Designing a nanobody against an EthD domain-containing protein

The target, an EthD domain-containing protein from Sphingomonadaceae: MMFKVMWLMKRKAGTSMQDLIDYYESTHSVLGAKLFKENNFRPVKYMRKYLHPMGDPMSEGENSRETEPEYDVAMEMWFHSREDFDRLVEFASSEAVADMIIADERRFLDRERRAVFILEEHETHFG

The starting nanobody: QVQLVESGGGLVQPGGSLRLSCAASRSILFIYEVGWYRQAPGKERESVASHRGGSPPNYADSVKGRFTISRDNAKNTVYLQMNSLKPEDTAVYYCTTRSLMGDSDSWGQGTQVTVSS

The predicted pose of the binder on its target:
Amino acid sequence: MMFKVMWLMKRKAGTSMQDLIDYYESTHSVLGAKLFKENNFRPVKYMRKYLHPMGDPMSEGENSRETEPEYDVAMEMWFHSREDFDRLVEFASSEAVADMIIADERRFLDRERRAVFILEEHETHFG
Amino acid sequence: QVQLVESGGGLVQPGGSLRLSCAASRSILFIYEVGWYRQAPGKERESVASHRGGSPPNYADSVKGRFTISRDNAKNTVYLQMNSLKPEDTAVYYCTTRSLMGDSDSWGQGTQVTVSS
Repeated sequence: MMFKVMWLMKRKAGTSMQDLIDYYESTHSVLGAKLFKENNFRPVKYMRKYLHPMGDPMSEGENSRETEPEYDVAMEMWFHSREDFDRLVEFASSEAVADMIIADERRFLDRERRAVFILEEHETHFG
Repeated sequence: QVQLVESGGGLVQPGGSLRLSCAASRSILFIYEVGWYRQAPGKERESVASHRGGSPPNYADSVKGRFTISRDNAKNTVYLQMNSLKPEDTAVYYCTTRSLMGDSDSWGQGTQVTVSS
């Protein structure tokens, strides 16, 4: 059974969605993948899901005004076990690694606007 | 925002022991640094113990060998075991945390420890 974690995150004020995508994909995710590889961490998945607003299709036909979304990206990591996730968090919490992650996140994220969830999935199979 | 509540303080004789607890309102899994500070009347707040994941704990010289910081992520609690207490350990003790998930430090309201002879 997979252990799945999702982070919801907001981009740094004054930046565009494209700025977020560019930095996260070219720099931050590359840093993360390198740290995983060099330290023998092997998440099953490391995914960034960028959240592009769309109107609520259940609206009465009034333009569903694009409001400023609470979050811009849902990042997921999947692990074989909770223990693997806990090991990664402990590594990320070491002095040098925590400082590096925090400094890099400050370049493109609003670190005060995020939420993290353990995912419980229920699926309907369509034959 | 994590809310921190300290407990376990009290009046104890020199040479005695106390265990301070710091209960967090949410999971402390993403807390990369936990710490204990103390402040005696009329004095500056000082660091007593701290611990970043993956590194040994750090202790003030005045408490090394006597105090032990620890944490239990399942119980969302940080601890300070205080042995061989001395009158100079009398202070209000504060629990602190720093999170991977935010920029603000969290602090409890403190618990009084009084060591009297």

Numbering runs sequentially along each chain, with no antibody scheme. Every structure and binding outcome here comes from computation rather than experiment.

The site combines helical target residues from F85 to R106, strand residues W7 and R114 to V116, and loop residues S94, R111 and E112. The nanobody's CDR1 brings L29, F30 and Y32 against a largely hydrophobic surface. In CDR2, R52 forms a salt bridge with target D99. CDR3 hydrogen-bonds through its backbone to target R111, E112 and R114, while its D103 pairs with target R106 and R111.

Each step mutates the reference, the best design so far. Residues belong to the nanobody unless marked as the target's.

What does F30S+G102S+D103L do to the starting design?

Prediction: a large loss of binding. The variant cannot be placed reliably, so only its old contacts are known. Serine removes the ring that lay against target W7, F85, V89 and V116, and leucine cannot keep the salt bridges of D103. Either could be costly, and G102S cannot be judged separately.

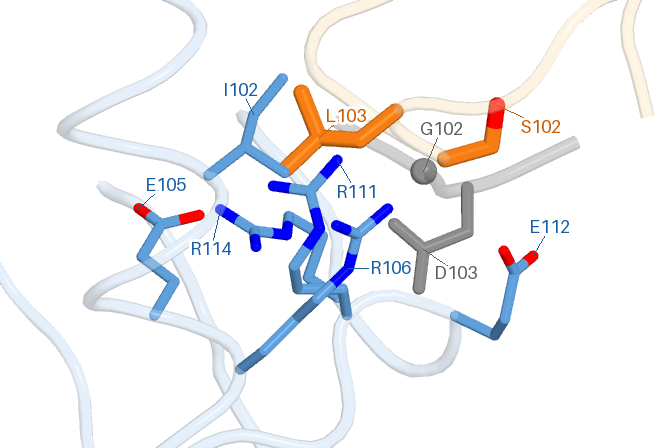
D103L and G102S overlaid on the earlier pose near target R106, R111 and E112, with old side chains gray, new ones orange and target residues blue. Only one of the repeated predictions is pictured each time, with dashes for its possible hydrogen bonds; a bond that most other predictions lack is treated as absent in the text.

How does L29I+G53H+G102F+D103S fare?

Prediction: binding weakens sharply. No dependable pose emerges. Serine again removes the charge facing two target arginines. Meanwhile, isoleucine reshapes the contact with target F85 and V89, and rings replace two glycines that bonded through their backbones.

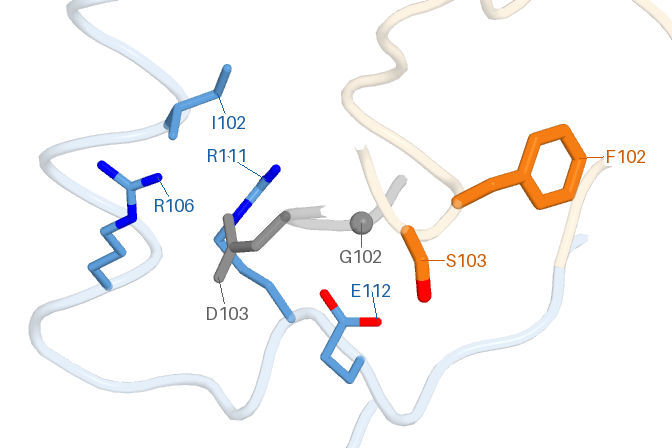
D103S and G102F superimposed on the earlier pose, near target R106, R111 and E112.

What about M101L+G102Y, neighbors in CDR3?

Prediction: a gain in binding, and this becomes the reference. L101 keeps methionine's contacts with target R114 and V116 but loses target W7. Y102 retains the backbone bond to target R111, rests against target E112 and R114, and hydrogen-bonds to the latter's backbone. S104 gains a bond to target E112, while R52 loses one to target E95. Tyrosine filling space that glycine left empty is a plausible cause, though leucine may contribute.

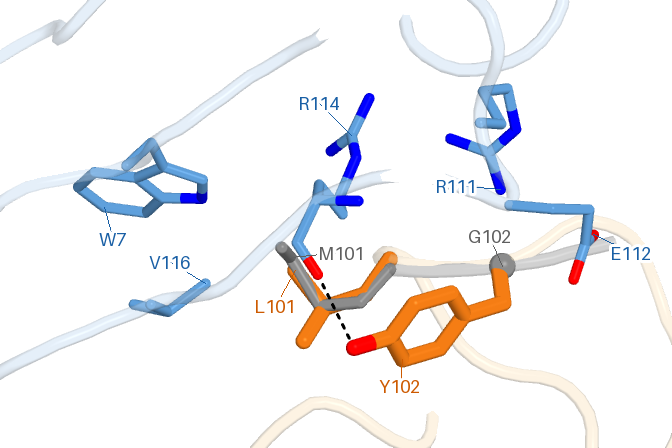
M101L and G102Y with target W7, R111, E112, R114 and V116.

What happens with Y32M+G53P, in CDR1 and CDR2?

Prediction: the pair weakens binding. Methionine covers the same target residues as tyrosine, S93, A98 and I102, and L100 now reaches target I102 too. But G53's backbone bond, which in this reference goes to target E95, disappears. Proline has no amide hydrogen and restricts the loop, making it the likelier culprit.

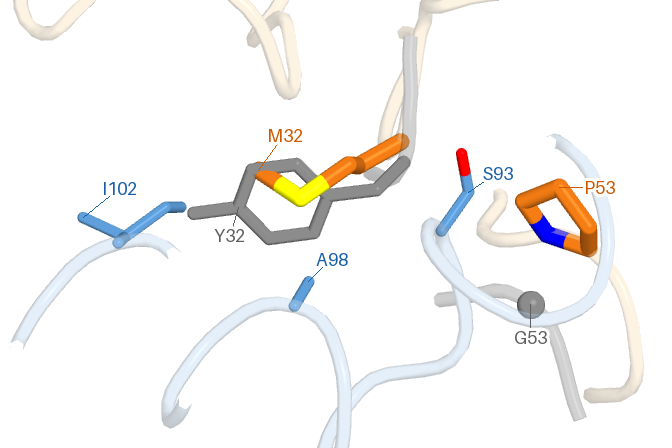
Y32M and G53P beside target S93, A98 and I102.

Where does F30V+R52H+G53R lead?

Prediction: to much weaker binding. The model finds no convincing placement. Valine offers the hydrophobic patch far less surface than phenylalanine, and short, mostly neutral histidine is unlikely to keep R52's salt bridges to target E95 and D99. The part played by G53R is unclear.

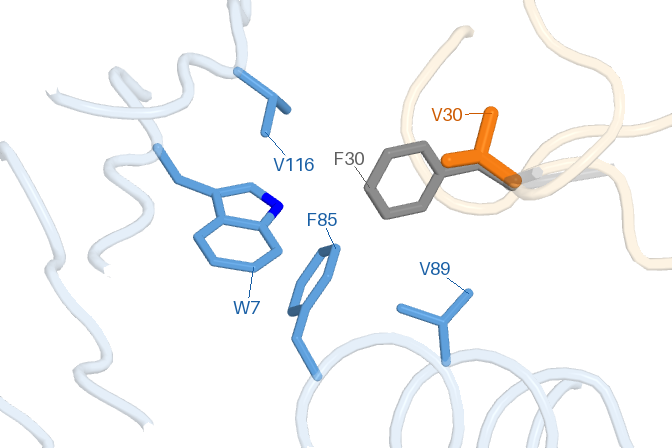
F30V laid over the earlier pose, among target W7, F85, V89 and V116.

And L101V+Y102L+D103N, all in CDR3?

Prediction: a steep drop in binding. The pose is uncertain. Valine shortens the reach toward target V116, leucine lacks tyrosine's hydroxyl, and asparagine keeps aspartate's shape without its charge. These small losses may add up along one loop.

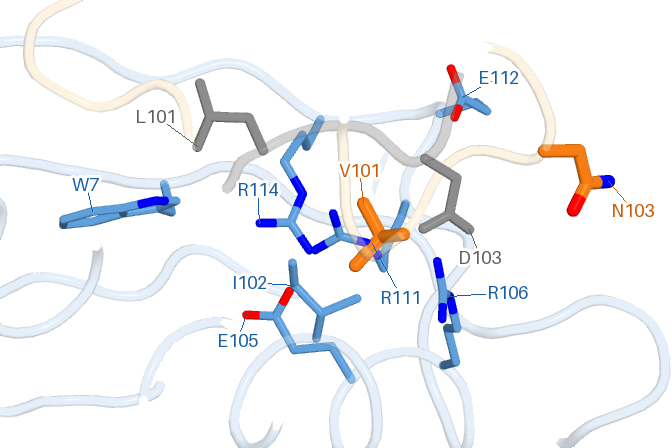
L101V and D103N set on the earlier pose, with target W7, R106, R111 and R114.

What comes of L29V+F30Y+L101W+D103R?

Prediction: binding falls substantially. No trustworthy complex results. Arginine puts positive charge where aspartate faced target R106 and R111, which suggests repulsion. The other mutations resize three hydrophobic contacts and could also disturb the fit.

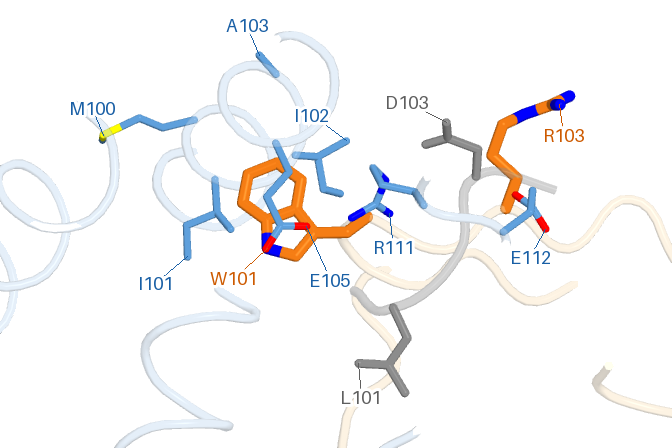
L101W and D103R overlaid on the earlier pose, near target I102, E105, R111 and E112.

How does Y32I+G53K+P57I compare with the reference?

Prediction: it strengthens binding, and all three mutations carry forward. K53 keeps the backbone bond to target E95, leans on target S93 and adds a salt bridge to target E90. I32 holds target S93 and A98 but gives up target I102, which L100 picks up. L29 reaches target E90, and R52 regains its bond to the backbone of target E95. Position 57 makes no lasting contact before or after. Lysine suits this acidic stretch, although no variant tests it alone.

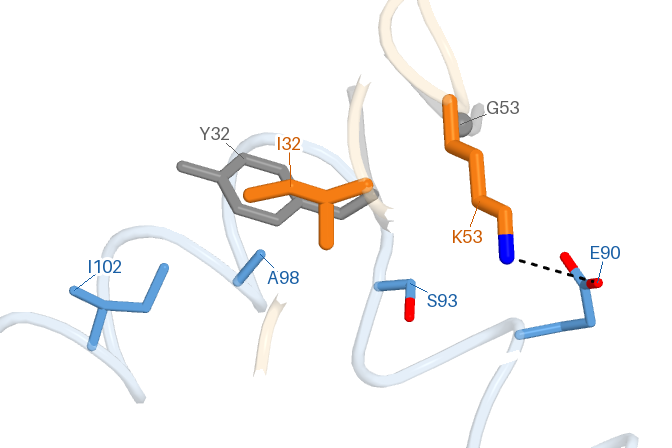
Y32I and G53K with target E90, S93, A98 and I102.

What should we expect from I32Q+S55N+Y102H, one in each CDR?

Prediction: a large loss of binding. Q32 no longer touches target S93. The smaller H102 keeps its hydrogen bonds but stops resting on target R114, and L101 loses its backbone bond to that residue. N55 keeps serine's bond to target E95 and adds packing, while R52 trades its backbone bond there for a salt bridge. A looser fit in CDR1 and CDR3 may outweigh these additions.

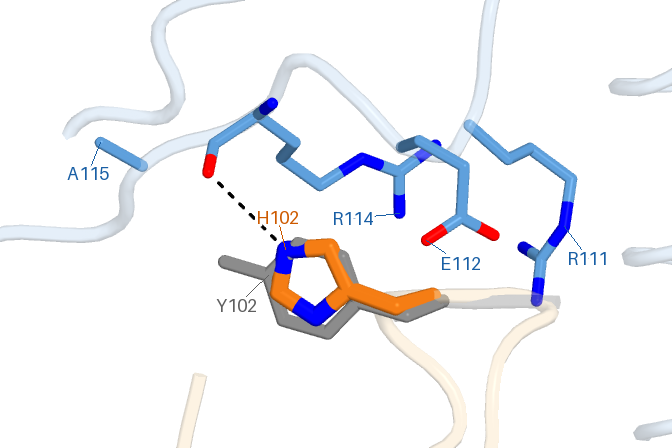
Y102H beside target R111, E112, R114 and A115.

What is the effect of L100R+D103E in CDR3?

Prediction: binding is far weaker. The placement is unreliable. Arginine brings charge to where leucine nestled among target A92, A98 and I102, a probable mismatch. Glutamate keeps the negative charge but extends it, so this pair cannot tell us whether length matters at 103.

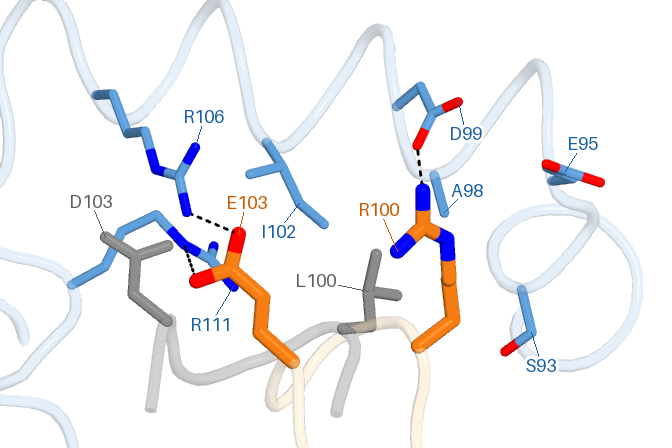
L100R and D103E with target A98, D99, I102, R106 and R111.

How about R52S+S55T+L101M+Y102F, across CDR2 and CDR3?

Prediction: a heavy loss of binding. The model does not settle on a pose. Serine cannot replace R52's salt bridge to target D99, and phenylalanine lacks the hydroxyl that presumably bonds to the backbone of target R114. Threonine keeps a hydroxyl at 55, and methionine already fitted at 101 in the starting design, so those two seem less suspect.

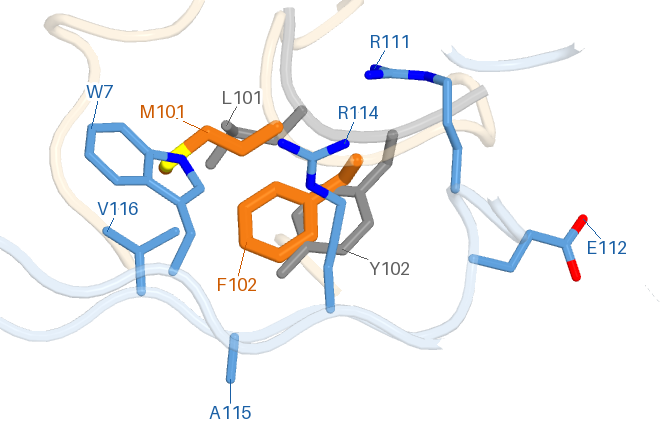
L101M and Y102F among target W7, E112, R114 and V116.

What follows from L29Y+R52T+Y102R+S104G?

Prediction: binding weakens greatly. Y29 gains a hydrogen bond to target D86 but leaves target E90. R102 gains a salt bridge to target E112 but abandons target R114. T52 still touches target E95, yet loses its hydrogen bond there and the bridge to target D99. G104 loses both of serine's bonds to target E112. The new polar contacts apparently do not repay those surrendered.

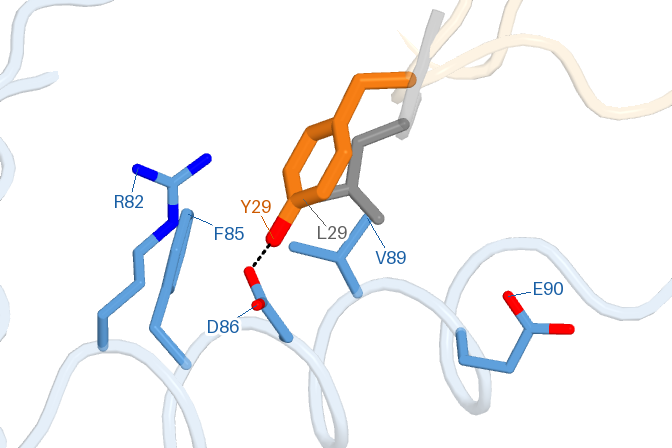
L29Y beside target F85, D86, V89 and E90.

What does K53M+L101A do, in CDR2 and CDR3?

Prediction: it weakens binding severely. No credible pose is found. Methionine has roughly lysine's length but no charge for target E90, and alanine removes most of the side chain lying on target R114 and V116. Since the starting design is placed well without lysine, the gap at 101 may matter more.

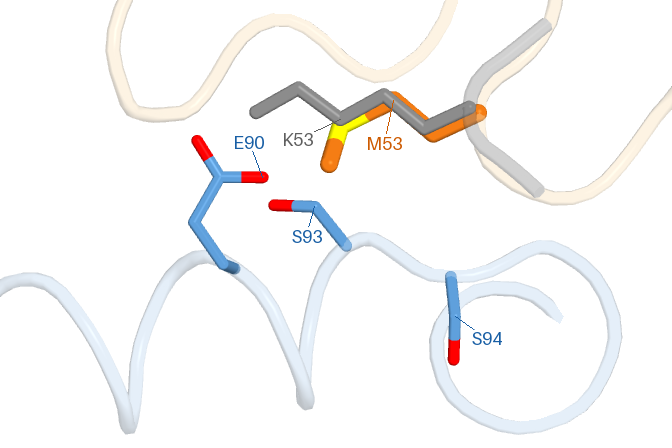
K53M superimposed on the earlier pose, near target E90, S93 and S94.

And L29H+I32N, both in CDR1?

Prediction: a major loss of binding. The nanobody's position becomes uncertain. Both mutations replace hydrocarbon with polar groups, one against target F85 and V89 and the other against target S93 and A98. Burying such groups without good partners is a likely penalty.

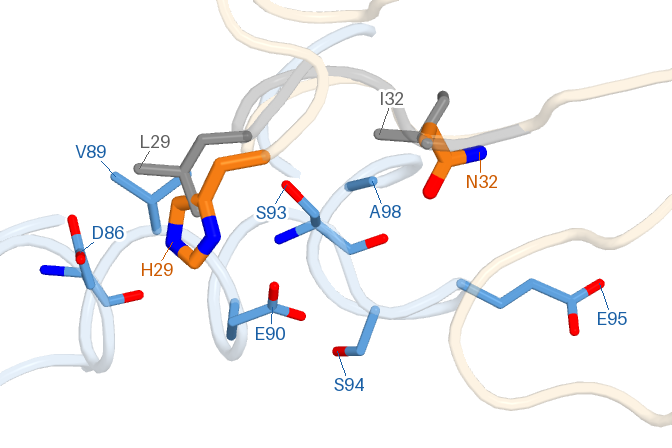
L29H and I32N laid over the earlier pose, with target V89, E90, S93 and A98.

How does CDR3 respond to L100D+L101E+Y102W?

Prediction: binding drops sharply. The complex cannot be modelled with confidence. Two carboxylates replace leucines on largely nonpolar surfaces, where shedding water should be expensive despite the target arginines nearby. Tryptophan also changes the shape presented to target E112 and R114.

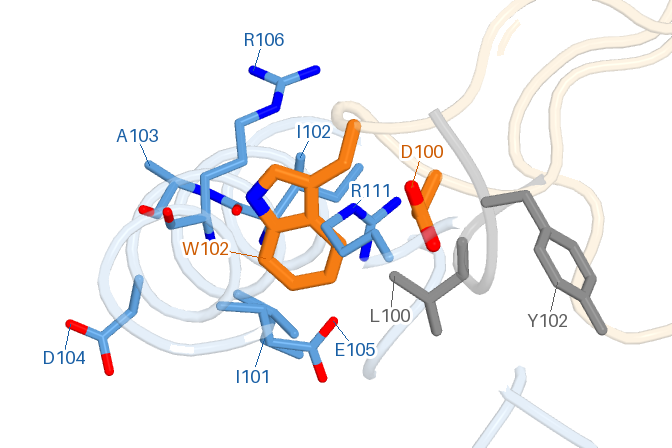
L100D and Y102W set on the earlier pose, near target I101, I102, R106 and R111.

What of I28L+I32L+K53R+Y102G?

Prediction: much weaker binding. There is no reliable pose to inspect. Glycine strips away the tyrosine contacts with target E112 and R114, but the starting design had glycine there too, so this may be only part of the story. The other swaps are conservative, and I28 had no persistent contact. The old contacts do not fully explain the result.

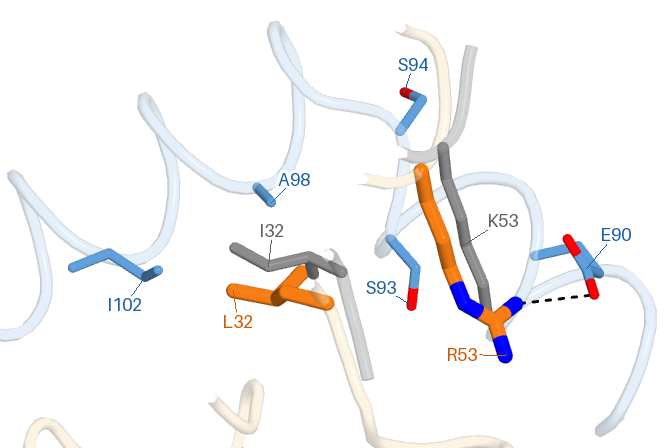
K53R and I32L with target E90, S93, A98 and I102.

Where does K53R+L100D leave the design?

Prediction: with a large loss of binding. Its placement is doubtful. Aspartate again puts charge against target A92, A98 and I102, the most obvious mismatch. Arginine could in principle still pair with target E90, but every variant carrying it at 53 fares badly, so it may share the blame.

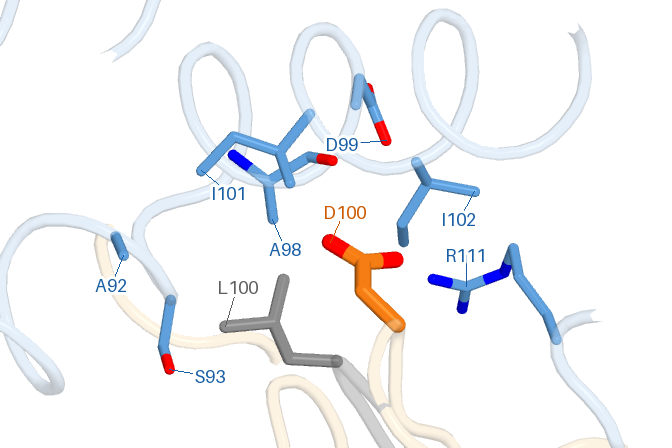
L100D overlaid on the earlier pose, among target A92, A98, I101 and I102.

What happens with I31V+S55G+P56S+D105P, spread over the three CDRs?

Prediction: a gain in binding, giving a new reference. G55 gives up serine's hydrogen bond and only grazes target E95. However, S56 bonds to that residue through both backbone and side chain, where proline made no lasting contact. Glycine's flexibility may help the loop present this serine. Positions 31 and 105 have no stable target contact before or after, so any contribution from them is probably indirect.

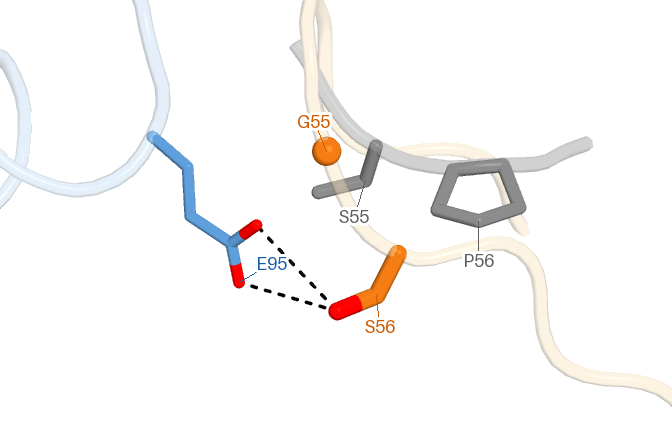
S55G and P56S next to target E95.

This design is the best overall, and is predicted to bind far more strongly than the start, with a confidently modelled interface. It carries I31V+Y32I+G53K+S55G+P56S+P57I+M101L+G102Y+D105P.

Its sequence: QVQLVESGGGLVQPGGSLRLSCAASRSILFVIEVGWYRQAPGKERESVASHRKGGSINYADSVKGRFTISRDNAKNTVYLQMNSLKPEDTAVYYCTTRSLLYDSPSWGQGTQVTVSS

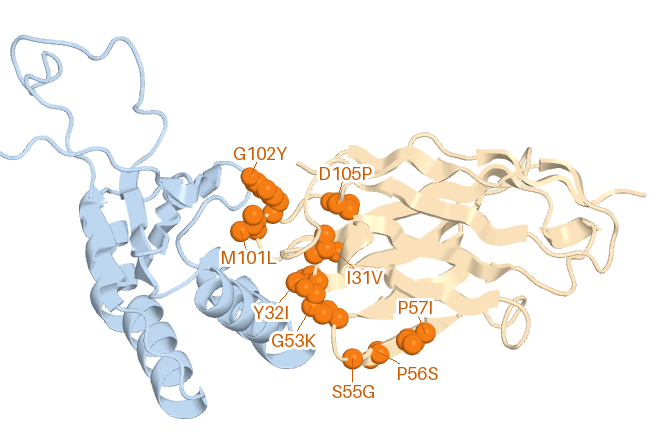
The final complex, with the target pale blue, the nanobody pale orange and side chains that differ from the start as orange spheres.

What, then, does this target want? Because the mutations came in groups, each preference is an inference. The predictions favor hydrophobic side chains at the core: L29 and F30 over target F85, V89 and W7, I32 against target S93 and A98, L100 among target A92, A98, I101 and I102, and L101 on target W7 and V116.

Around that core, they favor matched charges and hydrogen bonds. In CDR2, R52 pairs with target D99, K53 pairs with target E90, and S56 bonds to target E95. In CDR3, Y102 lies against target E112 and R114, D103 meets target R106 and R111, and S104 bonds to target E112, with the loop's backbone anchoring the arrangement.

They disfavor polar or charged replacements in the hydrophobic core, smaller side chains at 30 or 101, proline at 53, and giving up R52, Y102 or D103.